The surface this binder covers is a patch of helices and loops on a NadR/Ttd14 AAA domain-containing protein. It mixes exposed hydrophobic side chains with acidic groups and stretches of open backbone. The binder is a 75-residue miniprotein that brings a four-stranded sheet and a helix to it.

Here is the target: MKVLVLTGPESSGKSWLAEQLQARFGGRVVGEYVRHFIDEQRRDTCYADIPAIARGQLAWEDAARAERPALLILDTHLLSNILWSRILFGDCPDWLEPALLRRRYDLHLLLSPEGVAWSADGQRCQPELAQRQAFHRECQAWLERHRQPYRAIAGDWAERRRQAFAAVQGLLQDG

And here is the starting design: MDVEILSFEIYEKREKAIAGYVRAKKDDNKYRIPFAYNLESKFFTILGYMKYFTKEFVEEIQRKGKKKFEELLKQ

Predicted starting complex, target first:
Amino acid sequence: MKVLVLTGPESSGKSWLAEQLQARFGGRVVGEYVRHFIDEQRRDTCYADIPAIARGQLAWEDAARAERPALLILDTHLLSNILWSRILFGDCPDWLEPALLRRRYDLHLLLSPEGVAWSADGQRCQPELAQRQAFHRECQAWLERHRQPYRAIAGDWAERRRQAFAAVQGLLQDG
Amino acid sequence: MDVEILSFEIYEKREKAIAGYVRAKKDDNKYRIPFAYNLESKFFTILGYMKYFTKEFVEEIQRKGKKKFEELLKQ
């Protein structure tokens, strides 16, 4: 089983790219639990919600891992919860980062917020470009600090697709 | 149609962030919307359920809310 993570800020094309990758390579896609949480609560999140959102995301990831697909495509993981908690609330529950670090991810695709036109998804507040750029920098810094395997994905939609396809093809050949 | 920021209610002060509600007006409608303000990055972010708001409204509240909230913090 190879575990691929799509990471990066809002409006960078993670869900679209997950769809493209699944169509090309097959596999199991796990979406963002926070979107489910927001639709059930009919409000955006506060700091007190972070533990429940994180547990829900981990539960979805664990259920998909138990299916043992050849390729597991995660439309983000706990890093997004950690970084958005810090960006919005200046804090993060202490257990989240150790919980993320105990897990193995074979490759991260880090999507840039720049170079693509954005459209509203209708669920969450649209962070300013500067906030999305800050999130992207924090994602990259975290991946590098913890020596996590990743590939930067940037450019227009066609360029992102080509870069992602090449990276995933290489990942599956390692196997 | 212009968005007017009326006032702020703070319910939580953390070391690196403030959380509260921003009261705003557009046309004849008044709104009370959750927000977070990061004291280090200076990001002012509203936390409303986006199905209730247009993108333009959100952007105006965040831009004007940041400005007015920072003026309040200088007092």

Every structure and every verdict on binding comes from computer prediction, not measurement. Each step mutates the best design so far, which I call the template. Mutated residues are always the binder's, and I flag the target's as we go.

We begin with Leu47→Met + Lys55→Glu + Gln62→His. Leu47, on strand 4, touches target Asp44 and Phe89, while helix residues Lys55 and Gln62 only graze target Trp118 and the loop beyond it. Carrying these mutations, the binder is predicted to bind much more strongly, and this becomes the template. The pose shifts: Met47 meets target Leu88, Glu55 target Trp118 and Ala120, and His62 target Pro127. The helix seems better seated, though no single mutation can take the credit.

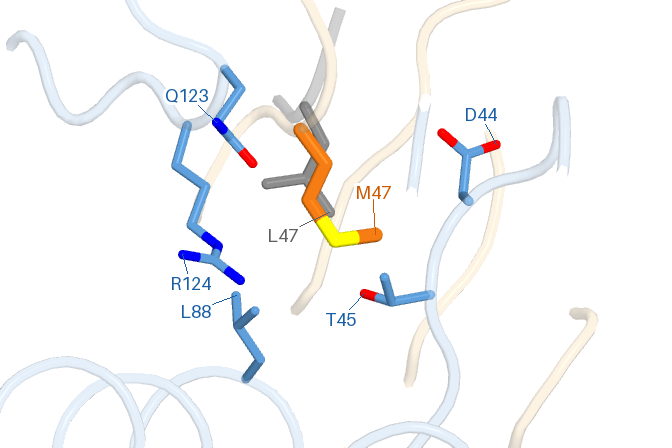
Leu47→Met near target Asp44 and Leu88, with the old binder laid onto the new pose (old side chain gray, new orange, target blue). Only one of the repeated predictions is pictured each time, with dashes for its possible hydrogen bonds; the description keeps to bonds found in a majority of the models.

Next is Phe43→Met + Tyr49→Asn. Phe43, on strand 4, lies against target Ile87, Gln131 and Ala134, and loop residue Tyr49 against target Gln123. My read is a probable gain in affinity, so we keep both. Met43 holds on to Ile87 and Gln131, while Asn49 hardly reaches the target. Neither ring appears necessary, but the contacts don't explain the gain.

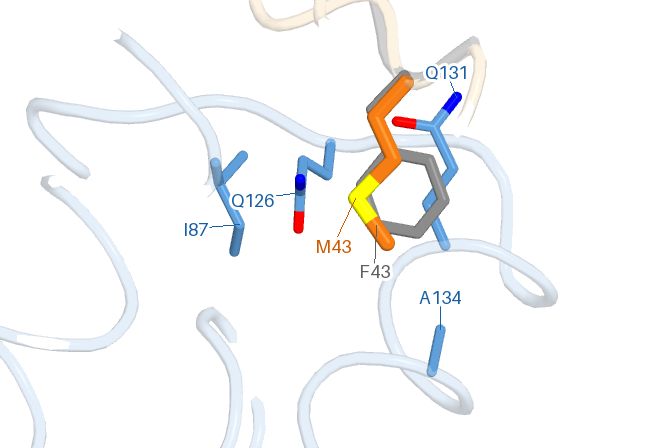
Phe43→Met among target Ile87, Gln131 and Ala134.

Now take Arg14→Leu + Ile46→Leu + His62→Trp. Arg14, on strand 1, rests on target Tyr47 and Phe89, bonds to the Phe89 backbone and salt-bridges target Asp91. Ile46 pairs backbones with target Cys125, and His62 touches target Pro127 and Glu128. This variant is predicted to lose a great deal of affinity. The pose moves, and none of the new residues holds a steady contact. Leucine cannot replace arginine's charge or hydrogen bonding, which may be part of the cost.

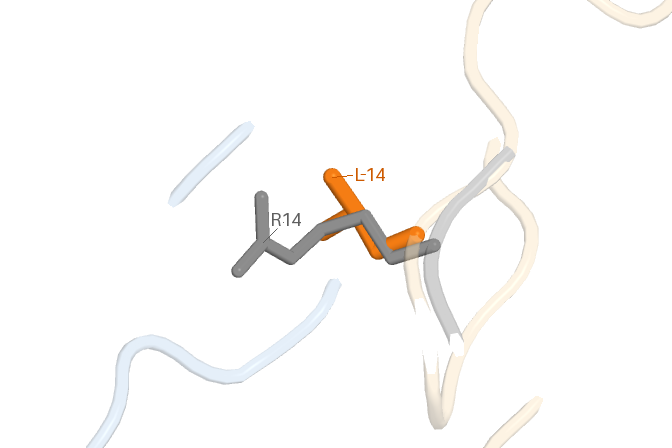
Arg14→Leu, with the old binder laid onto the new pose.

Then comes Pro34→Arg + Ile46→Phe. Pro34, on strand 3, touches target Asp44, and Ile46 both leans on and bonds to target Cys125. Against the target, this variant is expected to outperform the template, and it takes over. Arg34 donates a hydrogen bond to the backbone of target Thr45, something proline cannot do, and Phe46 preserves the backbone pairing. Binder Lys66 also finds target Gln131. The added polar contacts may help, although others are lost.

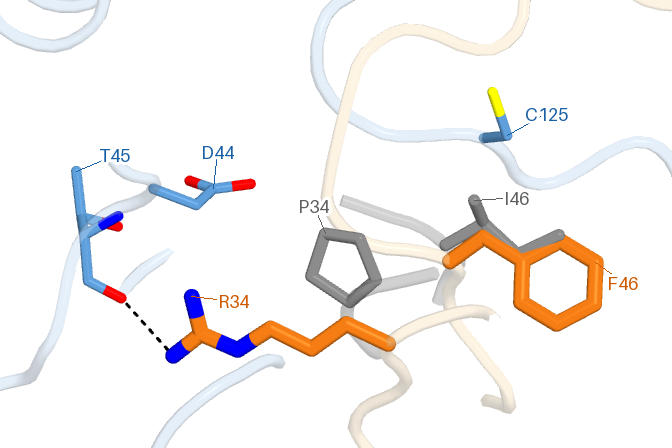
Ile46→Phe and Pro34→Arg with target Asp44, Thr45 and Cys125.

Consider Ala17→Tyr + Met47→Leu + Glu55→Asn. Ala17, on strand 2, sits on target Phe89, Met47 spans target Asp44, Leu88 and Phe89, and Glu55 lies along target Trp118 to Ala120. Predicted binding after these mutations is sharply reduced. Asn55 still bonds to that loop, but Leu47 retains only Leu88. Tyr17 stays on Phe89 while binder Arg14 loses it, so perhaps the larger ring crowds the arginine out.

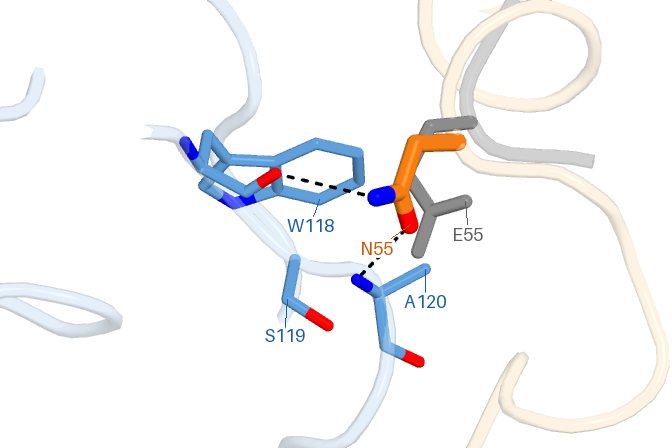
Glu55→Asn beside target Trp118, Ser119 and Ala120.

The next step is Ala36→Trp, where the alanine on strand 3 faces target Leu88. The calculation suggests far poorer binding. No reliable pose emerges, most likely because an indole cannot fit where a methyl group sits snugly.

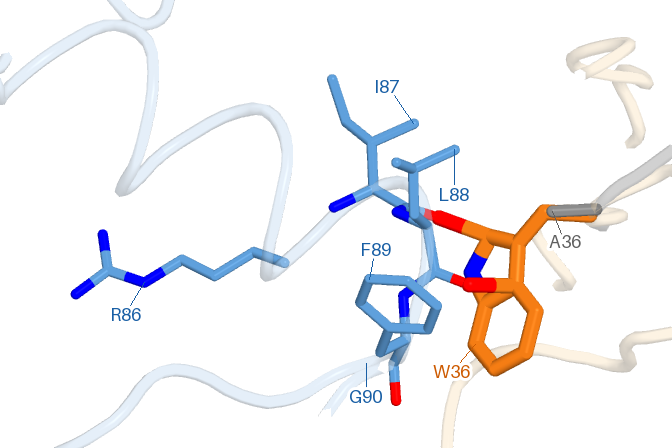
Ala36→Trp and the target stretch from Arg86 to Gly90.

On to Lys16→Ala + Asn38→Glu + Asn49→Gln. Loop residue Lys16 touches target Gly90. Asn38, on strand 3, bonds to the backbone of target Arg86 and Ile87, and Asn49 to that of target Asp121. With these mutations, the binder is probably much weaker than the template. It docks differently, with Ala16 out of contact, Glu38 on target Pro127 and Gln49 on target Trp84 and Leu88. Glutamate cannot donate hydrogen bonds to backbone carbonyls as asparagine does, so an anchor may be gone.

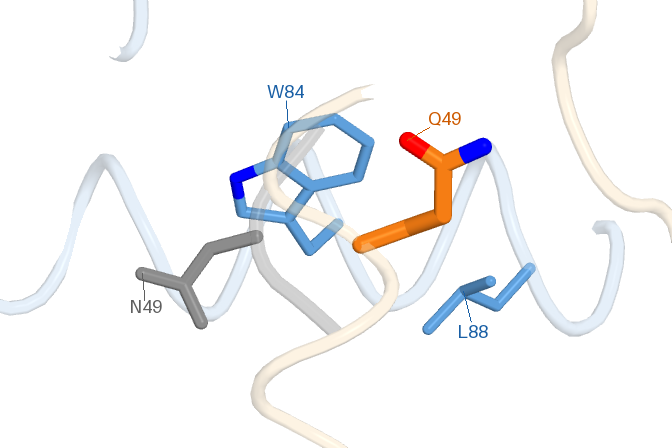
Asn49→Gln near target Trp84 and Leu88, with the old binder laid onto the new pose.

Now for Phe44→Ser + Gly48→Leu. Both original residues bond through their backbones, Phe44 on strand 4 to target Gln131, and Gly48 in the following loop to target Asp44 and Gln123. I read this as a probable large loss of affinity. The model cannot place the binder with confidence. Leucine may obstruct the close approach glycine allows, and serine may leave the binder's own core underpacked.

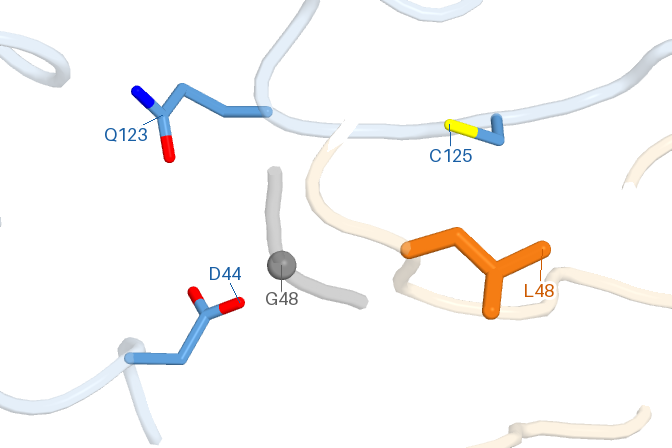
Gly48→Leu near target Asp44, Gln123 and Cys125, with the variant laid onto the earlier pose.

Next we have Lys16→Tyr + Met50→Ala + Glu55→Lys. Lys16 touches target Gly90, loop residue Met50 covers target Cys125, and Glu55 bonds to the backbone of target Ala120. The variant is expected to lose much of its affinity. Again there is no trustworthy pose. Shortening the methionine and reversing the charge at 55 could both loosen the hold on that target loop.

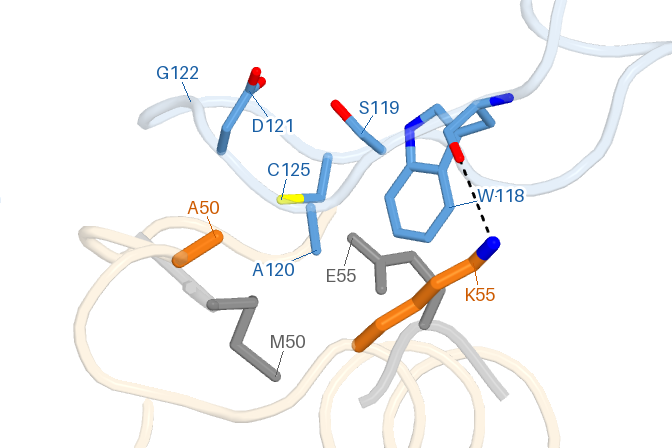
Glu55→Lys and Met50→Ala with target Trp118, Ala120 and Cys125.

Ala17→Pro changes the small residue resting on target Phe89. Against the target, this variant is predicted to do far worse than the template. No convincing complex forms in the model. Proline lacks a backbone NH and plausibly distorts strand 2.

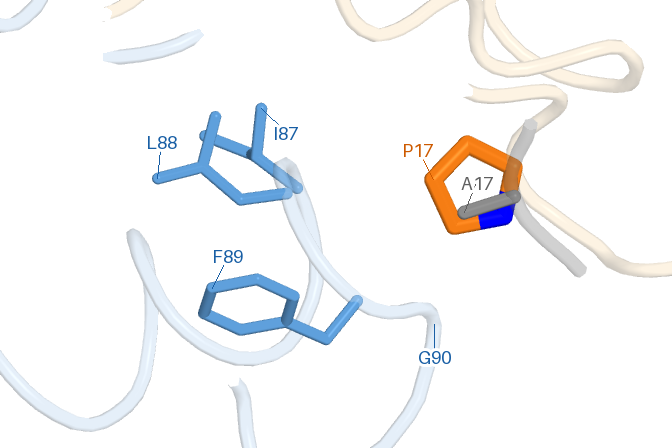
Ala17→Pro near target Leu88, Phe89 and Gly90.

We turn to Lys42→Glu + Met47→Leu. Lys42, on strand 4, just brushes target Gln131, while Met47 reaches target Asp44, Leu88 and Phe89. Modelled binding after this pair is reduced. Glu42 remains peripheral, and Leu47 touches target Leu88 and Arg124 but misses Asp44 and Phe89. Methionine's longer, unbranched chain may span the site better, though binder Lys66 also loses its bond to Gln131.

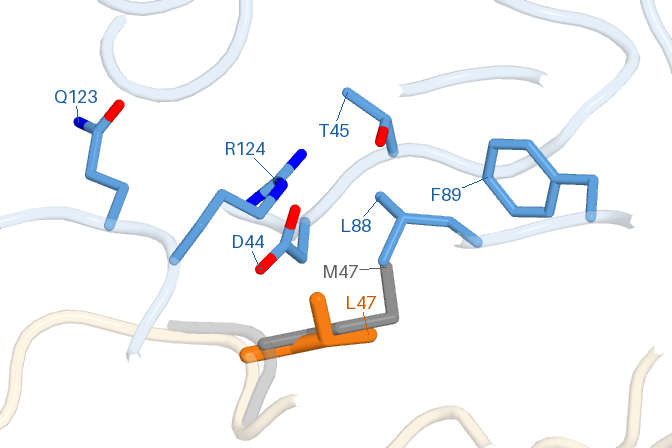
Met47→Leu among target Asp44, Leu88, Phe89 and Arg124.

With Asn38→Arg, we alter only the amide that bonds to target Arg86 and Ile87. The prediction points to much poorer binding. The binder finds no dependable pose. Arginine can donate hydrogen bonds, but is probably too long for this spot. Together with the glutamate variant, that argues for a short, neutral donor.

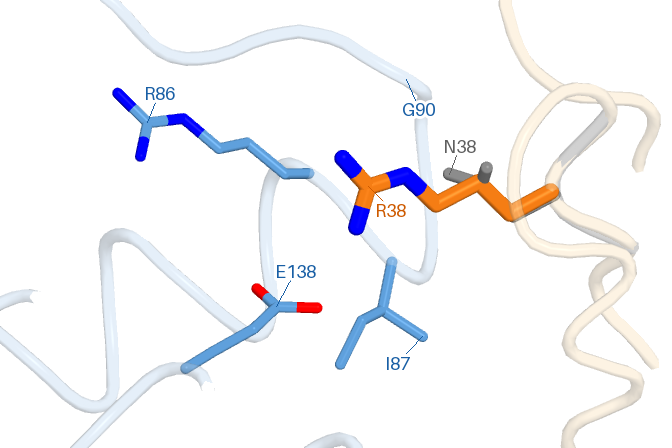
Asn38→Arg near target Arg86, Ile87 and Glu138.

Then there is Arg34→Lys + Val58→Glu. Arg34 bonds to the backbone of target Thr45, and Val58, on the helix, leans on target Trp118. Carrying this pair, the binder is likely to be far weaker. Lys34 touches target Asp44 without making that bond, Glu58 lies against target Trp118 and Cys125, and binder Met50 loses Cys125. A carboxylate probably suits those nonpolar neighbours poorly, and the missing bond may add to the cost.

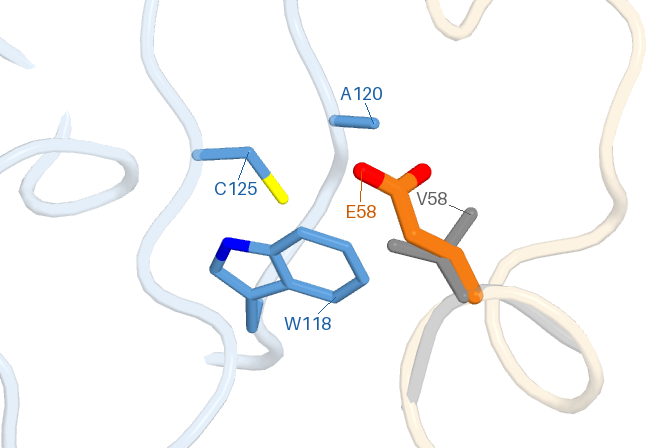
Val58→Glu beside target Trp118, Ala120 and Cys125.

Ala19→Leu concerns a strand 2 residue with no steady target contact. My reading is a likely gain in affinity, and this becomes the template. Leu19 reaches target Phe89, and covering more of that ring presumably outweighs the loss of binder Asn49's bond to target Asp121.

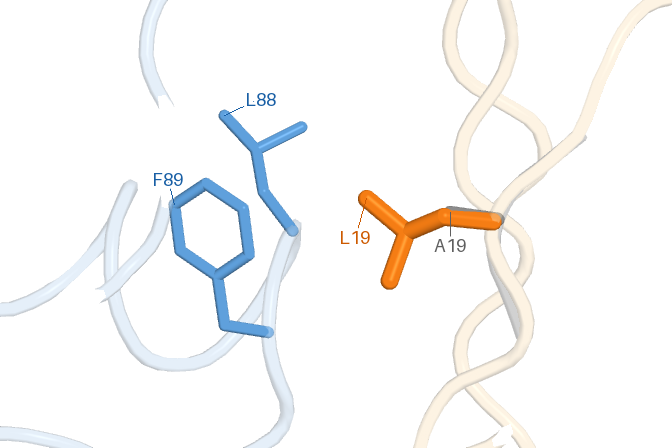
Ala19→Leu near target Leu88 and Phe89.

Back on the helix, we have Glu55→Gln + Lys66→Phe. Glu55 lies along target Trp118 to Ala120, and Lys66 salt-bridges target Glu128 and bonds to target Gln131. The variant loses considerable affinity in the prediction. Gln55 holds only Trp118, and Phe66 makes no lasting contact. Both ends of the helix appear to lose polar anchors.

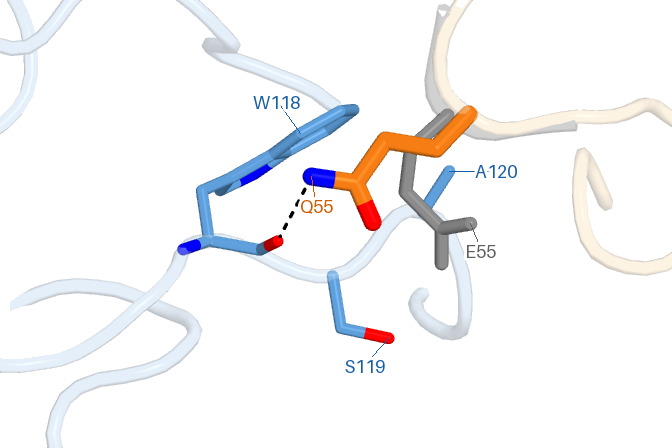
Glu55→Gln beside target Trp118, Ser119 and Ala120.

Phe44→Ile revisits the residue whose backbone bonds to target Gln131. This variant is expected to perform far below the template. That bond survives, but binder Met43 loses target Ile87, and binder Thr45 loses target Gln126. I infer that the ring helps position strand 4, which would fit the serine variant too.

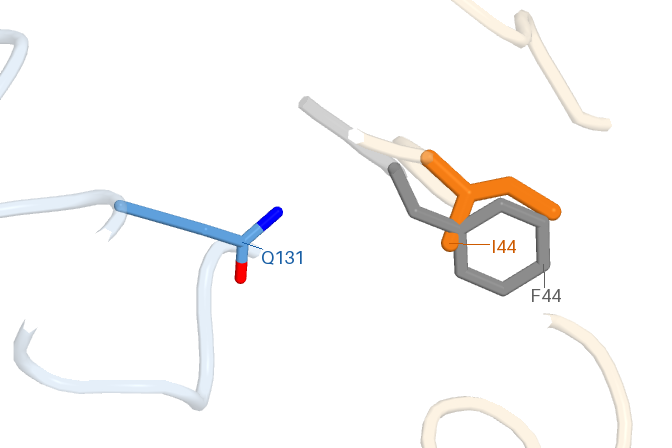
Phe44→Ile with target Gln131.

Now take Tyr11→Glu + Glu59→Gln. Tyr11, on strand 1, has no steady contact, and Glu59, on the helix, touches target Trp118 and Pro127. Predicted binding is essentially unchanged, so the template stays. Glu11 remains uninvolved and Gln59 keeps both partners, suggesting that shape matters more than charge at 59.

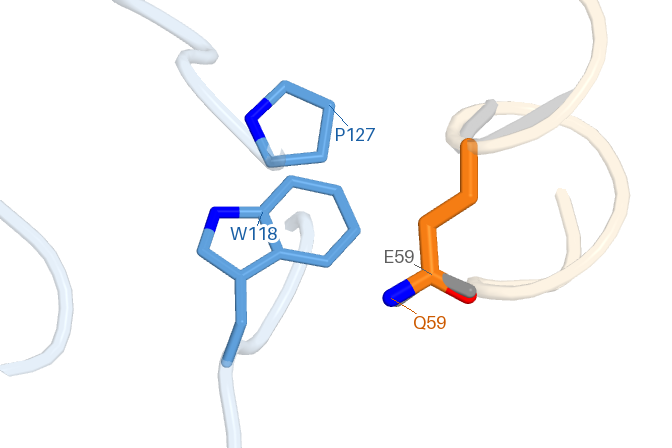
Glu59→Gln with target Trp118 and Pro127.

The best design, predicted to bind far better than the start and with a confidently modelled interface, carries Ala19→Leu + Pro34→Arg + Phe43→Met + Ile46→Phe + Leu47→Met + Tyr49→Asn + Lys55→Glu + Gln62→His.

Its sequence is: MDVEILSFEIYEKREKAILGYVRAKKDDNKYRIRFAYNLESKMFTFMGNMKYFTEEFVEEIHRKGKKKFEELLKQ

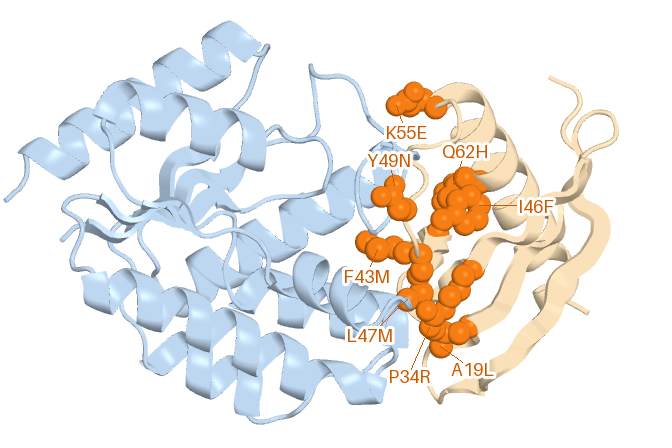
The final complex, with the target pale blue, the binder pale orange and mutated side chains as orange spheres.

So what does this target want? The predictions favor covering target Ile87, Leu88 and Phe89 with nonpolar side chains of the right size: small at binder positions 17 and 36, leucine at 19, and flexible methionines at 43 and 47. They favor hydrogen bond donors for the target's backbone, from binder Arg14, Arg34 and the short Asn38. Binder Phe44, Phe46 and Gly48 supply backbone bonds, with the ring at 44 apparently needed for support. Along the target loop from Trp118 to Glu128, the preference is for nonpolar Met50 and Val58, acidic Glu55, His62 and basic Lys66 on the binder, though these were only tested in combinations.

The predictions argue against bulk at 36, proline at 17, long charged side chains at 38 and smaller residues at 44. With less certainty, they also discourage replacing Gly48 or putting a charge at 58.